# Substitutions in an antibody Fv directed at a YcgL domain-containing protein

A tyrosine on a β-strand, just after a glutamate and an aspartate, marks the binding site on this bacterial YcgL domain-containing protein. All structures and changes in binding described here are computational predictions, unconfirmed by measurement.

Target sequence: MSHHFVVCTSNEGYEASLEPRKLYELIDDPQAKAVGMLRVIDESGEDYLFPEQLFVRITLPESLEKQLSEVA

Starting Fv: VH: QVQLVQSGAEVKKPGSSVKVSCKASGGTDADLRIHWVRQAPGQGLEWMGEIIFILNSTDYNQRFKGRVTITADESTSTAYMELSSLRSEDTAVYYCARNLIGIGRRVLTIWGQGTLVTVSS VL: DIVMTQTPLSLSVTPGQPASISCRSSQSVVKRLGKNKLHWYLQKPGQSPQLLIYEASNRFSGVPDRFSGSGSGTDFTLKISRVEAEDVGVYYCMQTLDSPWTFGQGTKLEIK

Numbering is sequential along each chain. Binder residues carry the prefix VH or VL, and unprefixed residues belong to the target.

## 1. VH Asp31 to Met

VH Asp31, in CDR-H1, rests against target Tyr48 and Leu49 and hydrogen-bonds to the Leu49 backbone. The Met variant is predicted to bind worse and is dropped. It has no reliable placement, possibly because methionine cannot replace that hydrogen bond.

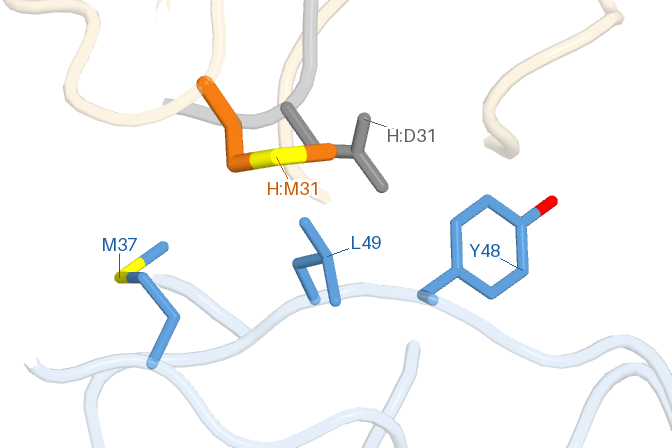
VH Asp31 to Met near Met37, Tyr48 and Leu49, with the old side chain gray, the new one orange and target residues blue. In every panel, a dashed line is a polar contact in that particular model; the text follows the consensus of the predictions, so the two can differ.

## 2. VH Gly102 to Gln

VH Gly102, in CDR-H3, grazes Ala16 and Ser17. The binder bearing Gln is expected to engage the target about as tightly as the parent, which is retained. Glutamine only brushes Ala16, and salt bridges gained elsewhere bring no evident benefit.

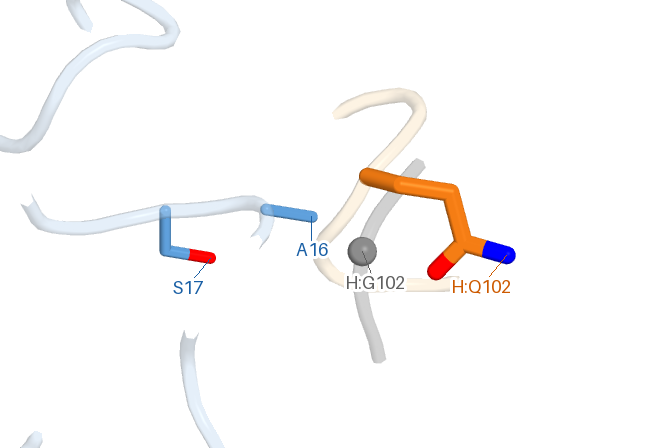
VH Gly102 to Gln beside target Ala16 and Ser17.

## 3. VH Arg105 to Tyr

VH Arg105, in CDR-H3, hydrogen-bonds to Ser17, pairs with Asp42 and contacts Tyr48. In simulations, the Tyr variant is predicted to bind about as favorably as the parent and is not adopted. The ring lies along Glu46, Asp47 and Tyr48, and this packing may offset the lost polar interactions.

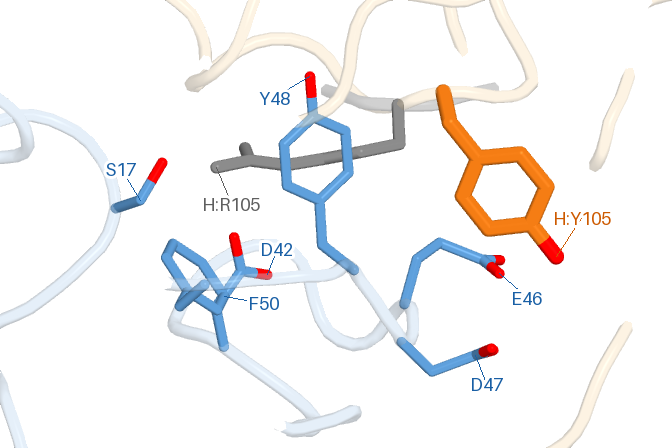
VH Arg105 to Tyr among target Ser17, Asp42, Glu46, Asp47 and Tyr48.

## 4. VL Leu97 to Arg

VL Leu97, in CDR-L3, makes no persistent target contact. The Arg variant is predicted to bind better and becomes the parent. Arginine makes no lasting contact either, but VH Arg106 trades a backbone hydrogen bond to Glu46 for a salt bridge, and VL Glu55 no longer crowds that like charge. Added positive charge may suit this acidic surface from a distance.

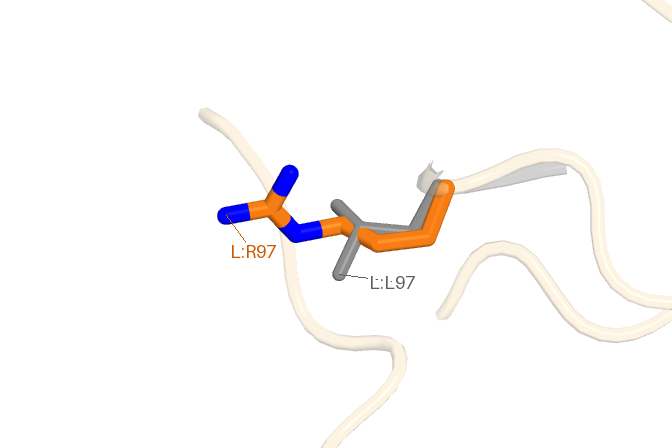
VL Leu97 to Arg, with no target residue near enough to draw.

## 5. VH Ile52 to Met, VH Asn99 to Val and VH Arg106 to Phe

VH Ile52 grazes Arg39 and Leu49, VH Asn99 brushes Tyr48, and VH Arg106 forms salt bridges with Glu46 and Asp47. The modelled variant engages the target less tightly than the parent and is dropped. Methionine meets Leu49 and phenylalanine Glu46, while valine makes no stable contact. The lost salt bridges may contribute, although no substitution is isolated.

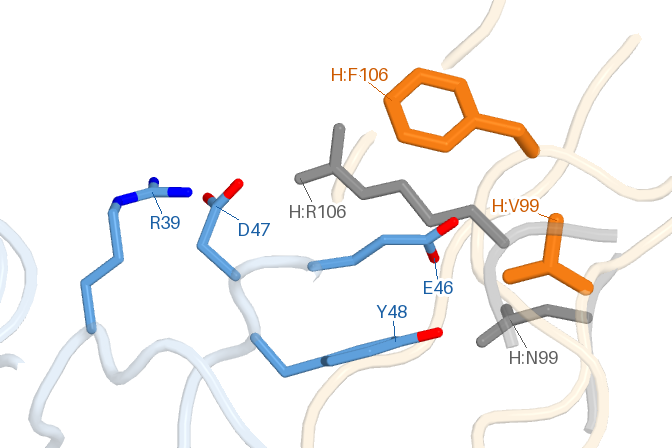
VH Arg106 to Phe and VH Asn99 to Val near target Arg39, Glu46, Asp47 and Tyr48.

## 6. VH Arg33 to Asn, VH Ile103 to Glu and VL Arg32 to Ile

VH Arg33 lies near target Arg39, and VH Ile103 has no lasting contact. VL Arg32, in CDR-L1, rests on Ile41 and Gly45 and pairs with Asp47. The variant's computed binding is far less favorable than the parent's, and it is dropped. No dependable pose emerges. Removing two positive charges and adding a negative one plausibly disfavors an acidic site.

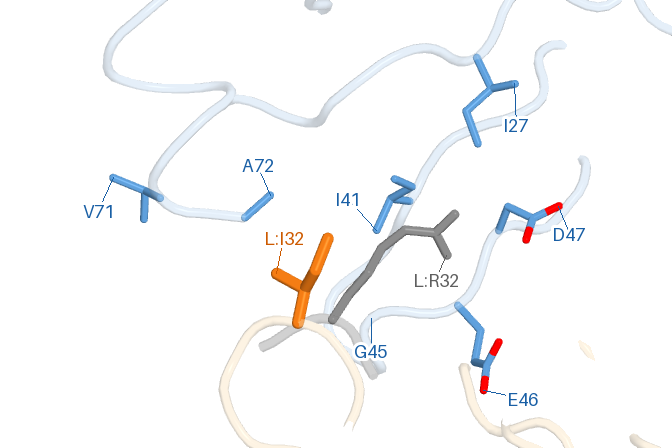
VL Arg32 to Ile, overlaid on the parent's pose, near target Ile41, Gly45 and Asp47.

## 7. VL Arg32 to Thr and VL Lys37 to Asn

VL Arg32 pairs with Asp47, while VL Lys37 pairs with Glu46 and hydrogen-bonds to the Ser44 backbone. The variant is predicted to bind far worse and is dropped. Its placement is uncertain, but losing both CDR-L1 salt bridges at once may be responsible.

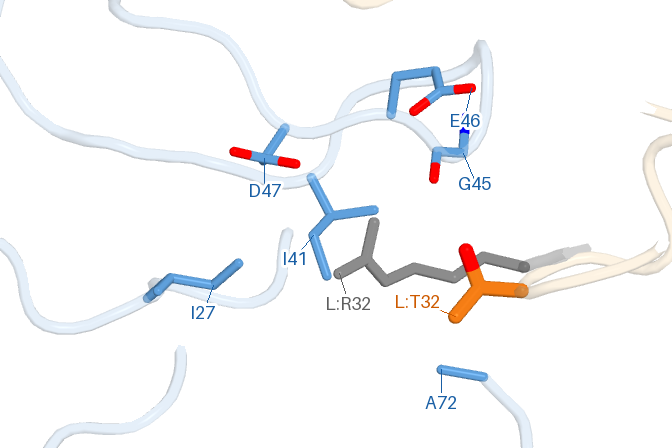
VL Arg32 to Thr, overlaid on the parent's pose, near target Ile41, Glu46 and Asp47.

## 8. VH Ile103 to Gly, VH Arg106 to Tyr and VL Arg32 to Ile

VH Ile103 lacks a regular partner, whereas both arginines pair with Asp47, and VH Arg106 also with Glu46. This binder is expected to engage the target about as tightly as the parent, which is retained. Tyrosine contacts Glu46 and Asp47, isoleucine covers Ile41 and Gly45, and the VH Gly104 backbone gains a hydrogen bond to Asp42. Together these may compensate for the lost salt bridges.

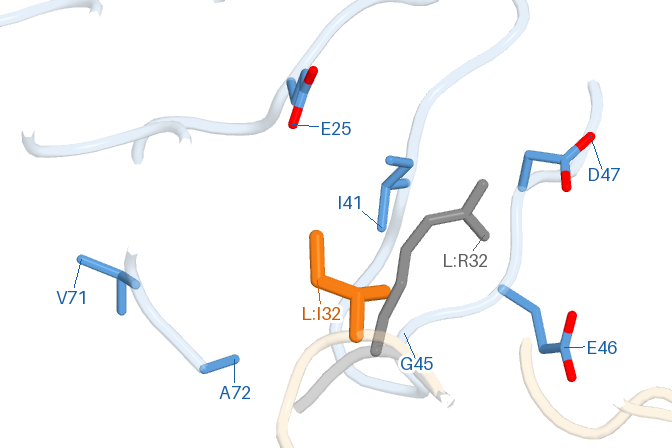
VL Arg32 to Ile beside target Ile41, Gly45 and Asp47.

## 9. VH Ala30 to Met, VH Arg106 to His and VL Arg32 to Phe

VH Ala30 sits against Met37, and both arginines again start paired with Asp47. In simulations, the variant is predicted to bind less favorably than the parent and is dropped. Added bulk or lost charge could matter, but without a reliable pose the cause is unresolved.

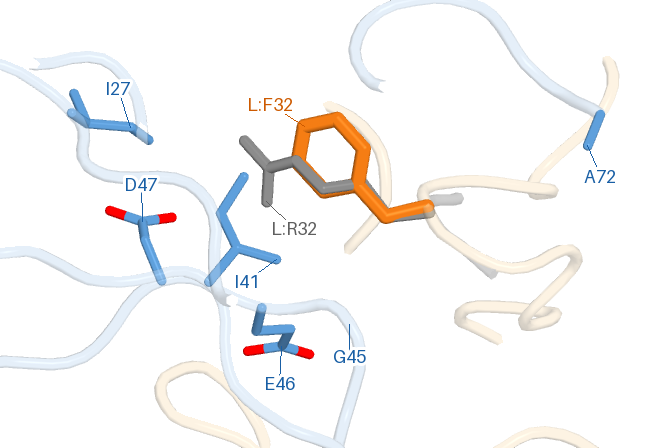
VL Arg32 to Phe near target Ile41, Gly45 and Asp47.

## 10. VH Ile101 to Leu and VL Leu33 to Tyr

VH Ile101 contacts Tyr48, and VL Leu33 lies on Gly45. The variant is predicted to bind about as well and is not adopted. The new leucine only skims Gly13 and Ser17, while tyrosine reaches Ile41 as well as Gly45, so loss and gain may cancel.

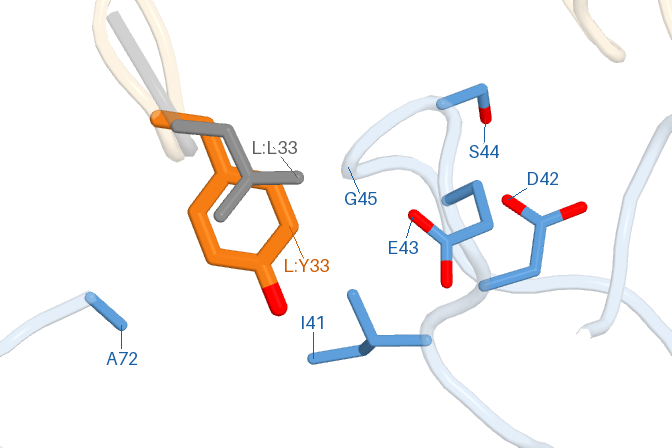
VL Leu33 to Tyr beside target Ile41 and Gly45.

## 11. VH Arg106 to His, VL Lys31 to Tyr and VL Lys37 to Tyr

All three original residues form salt bridges with Glu46. The modelled variant engages the target about as tightly as the parent, which is retained. The new side chains make little or no contact. Neighbors appear to compensate, as VH Arg105 bonds to Glu46 and Asp47, and VL Lys35 takes over the hydrogen bond to the Ser44 backbone.

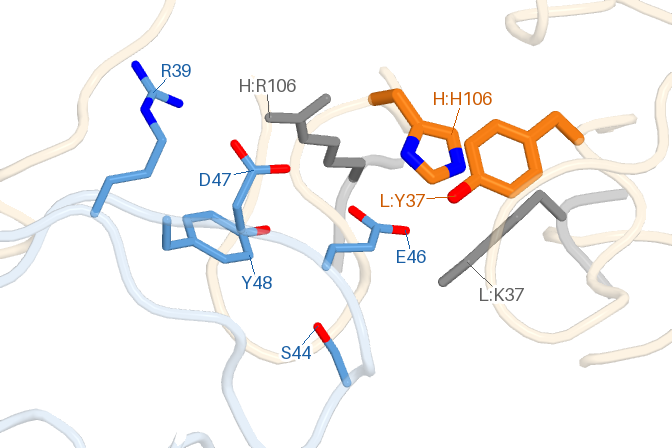
VH Arg106 to His and VL Lys37 to Tyr around target Ser44, Glu46 and Asp47.

## 12. VH Arg33 to Met, VH Ser57 to Thr and VL Lys37 to Asn

VH Arg33 neighbors Arg39, VH Ser57 has no persistent contact, and VL Lys37 holds Ser44 and Glu46. Computed binding is far less favorable for this variant than for the parent, which is retained. The variant cannot be placed with confidence. It shares altered positions with steps 6 and 7, which casts suspicion on the loss of either basic residue without separating them.

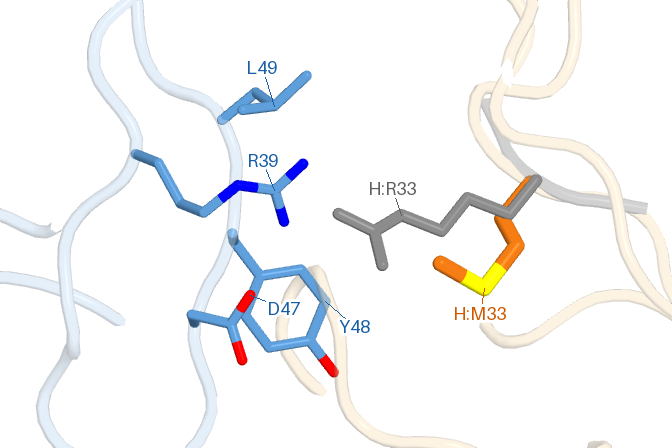
VH Arg33 to Met, overlaid on the parent's pose, near target Arg39, Asp47 and Tyr48.

## 13. VH Ser57 to Ile and VH Ile103 to Asn

Neither original residue touches the target consistently. The variant is predicted to bind about as well and is not adopted. Isoleucine grazes Gln31 and asparagine Ala16, probably too lightly to matter.

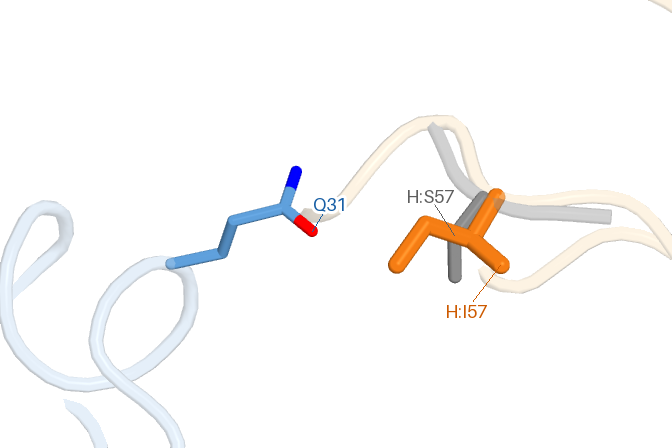
VH Ser57 to Ile beside target Gln31.

## 14. VH Asn99 to Arg and VH Arg106 to His

VH Asn99 brushes Tyr48, while VH Arg106 pairs with Glu46 and Asp47 but sits near the like charge of Arg39. This binder is expected to engage the target more tightly than the parent, and both substitutions are carried forward. VH Arg99 lies against Tyr48, VH His106 meets Ser44, and VH Arg33 gains a hydrogen bond to the Asp47 backbone. Arginine's flat, cationic group suits an aromatic ring, which may explain the gain, though neither substitution is tested alone.

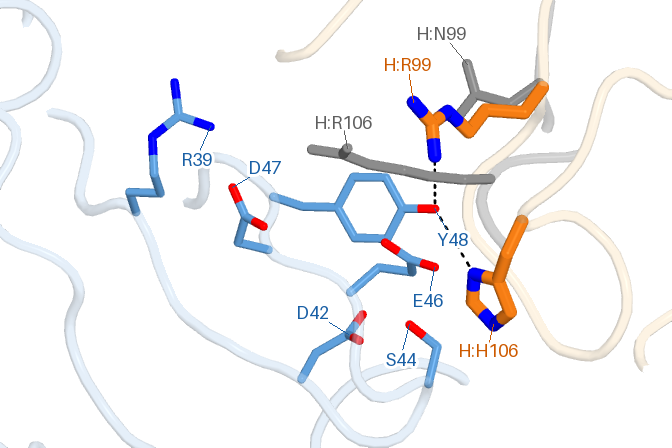
VH Asn99 to Arg and VH Arg106 to His near target Ser44, Glu46, Asp47 and Tyr48.

## 15. VH Ile103 to Arg, VH Arg105 to Pro and VH His106 to Arg

In this parent, VH Ile103 and VH Arg105 have no lasting contacts, and VH His106 touches Ser44. In simulations, the variant is predicted to bind more favorably and becomes the parent. VH Arg103 settles among Tyr14, Ser17, Tyr48 and Phe50 and hydrogen-bonds to the Leu49 backbone. The restored VH Arg106 bonds to Glu46 and Asp47, while proline only skims the surface. Placing a cation among aromatic rings probably helps, and proline may stiffen the loop, but the contributions cannot be separated.

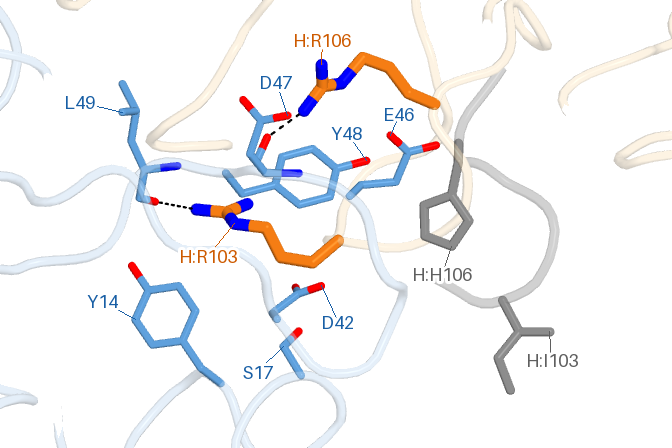
VH Ile103 to Arg and VH His106 to Arg, with the old binder overlaid on the new pose, near target Tyr14, Glu46, Asp47 and Tyr48.

## 16. VH Asp31 to Leu

VH Asp31 still touches Leu49 and hydrogen-bonds to its backbone. The Leu variant is predicted to bind far worse and is dropped. As with methionine, no reliable pose results, suggesting that hydrophobic bulk cannot replace this polar contact.

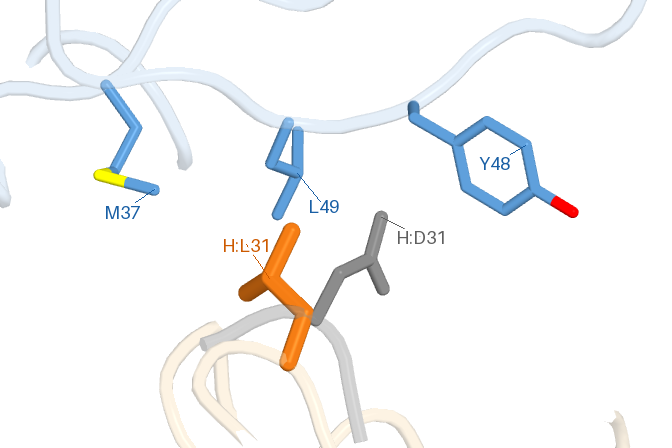
VH Asp31 to Leu, overlaid on the parent's pose, near target Met37, Tyr48 and Leu49.

## 17. VH Arg33 to Ile

VH Arg33 hydrogen-bonds to the Asp47 backbone while lying close to Arg39. The modelled Ile variant engages the target far less tightly than the parent and is dropped. Isoleucine makes no persistent contact, so the reach and hydrogen bonding of arginine apparently outweigh any repulsion from Arg39.

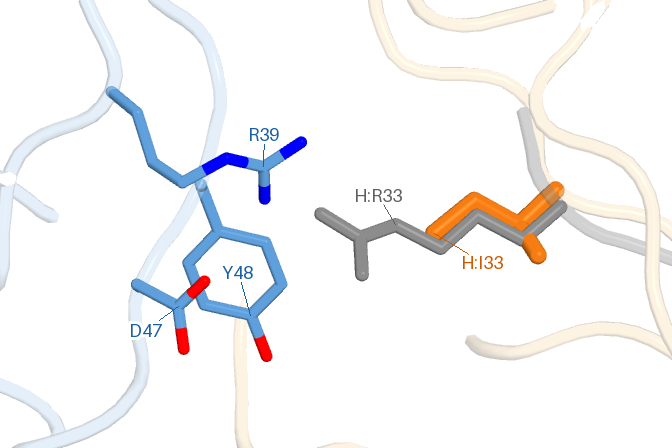
VH Arg33 to Ile near target Arg39, Asp47 and Tyr48.

## What the target favors

The best design is that of step 15, which differs from the start by VL Leu97 to Arg, VH Asn99 to Arg, VH Ile103 to Arg and VH Arg105 to Pro. It is predicted to bind far better than the start, and its interface is modelled with moderate confidence.

Final Fv: VH: QVQLVQSGAEVKKPGSSVKVSCKASGGTDADLRIHWVRQAPGQGLEWMGEIIFILNSTDYNQRFKGRVTITADESTSTAYMELSSLRSEDTAVYYCARRLIGRGPRVLTIWGQGTLVTVSS VL: DIVMTQTPLSLSVTPGQPASISCRSSQSVVKRLGKNKLHWYLQKPGQSPQLLIYEASNRFSGVPDRFSGSGSGTDFTLKISRVEAEDVGVYYCMQTRDSPWTFGQGTKLEIK

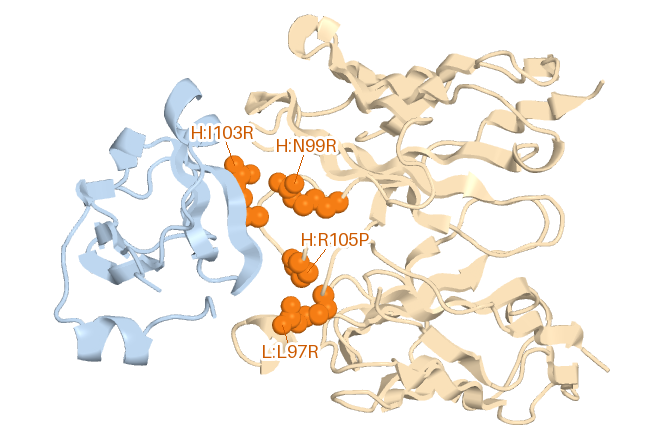
The final complex, with the target pale blue, the binder pale orange and side chains that differ from the start as orange spheres.

The predictions favor a binder that hydrogen-bonds to the target strand from Glu46 to Leu49 and brings positive charge to its acids. The clearest preferences are for VH Asp31 and VH Arg33, which bond to the strand's backbone, and for VL Arg97, which seems to act indirectly. VH Arg99 and VH Arg103 supply long cationic side chains around Tyr48, although each is supported only in combination. Hydrophobic VH Ile54 and VH Leu55 cover the target helix but are untested.

VH Arg106, VL Arg32 and VL Lys37 pair with Glu46 or Asp47, and their replacement is tolerated only in variants where other contacts appear. The predictions argue against hydrophobic replacements for VH Asp31 or VH Arg33, and against removing several positive charges without compensation. Glancing contacts at the rim offer little.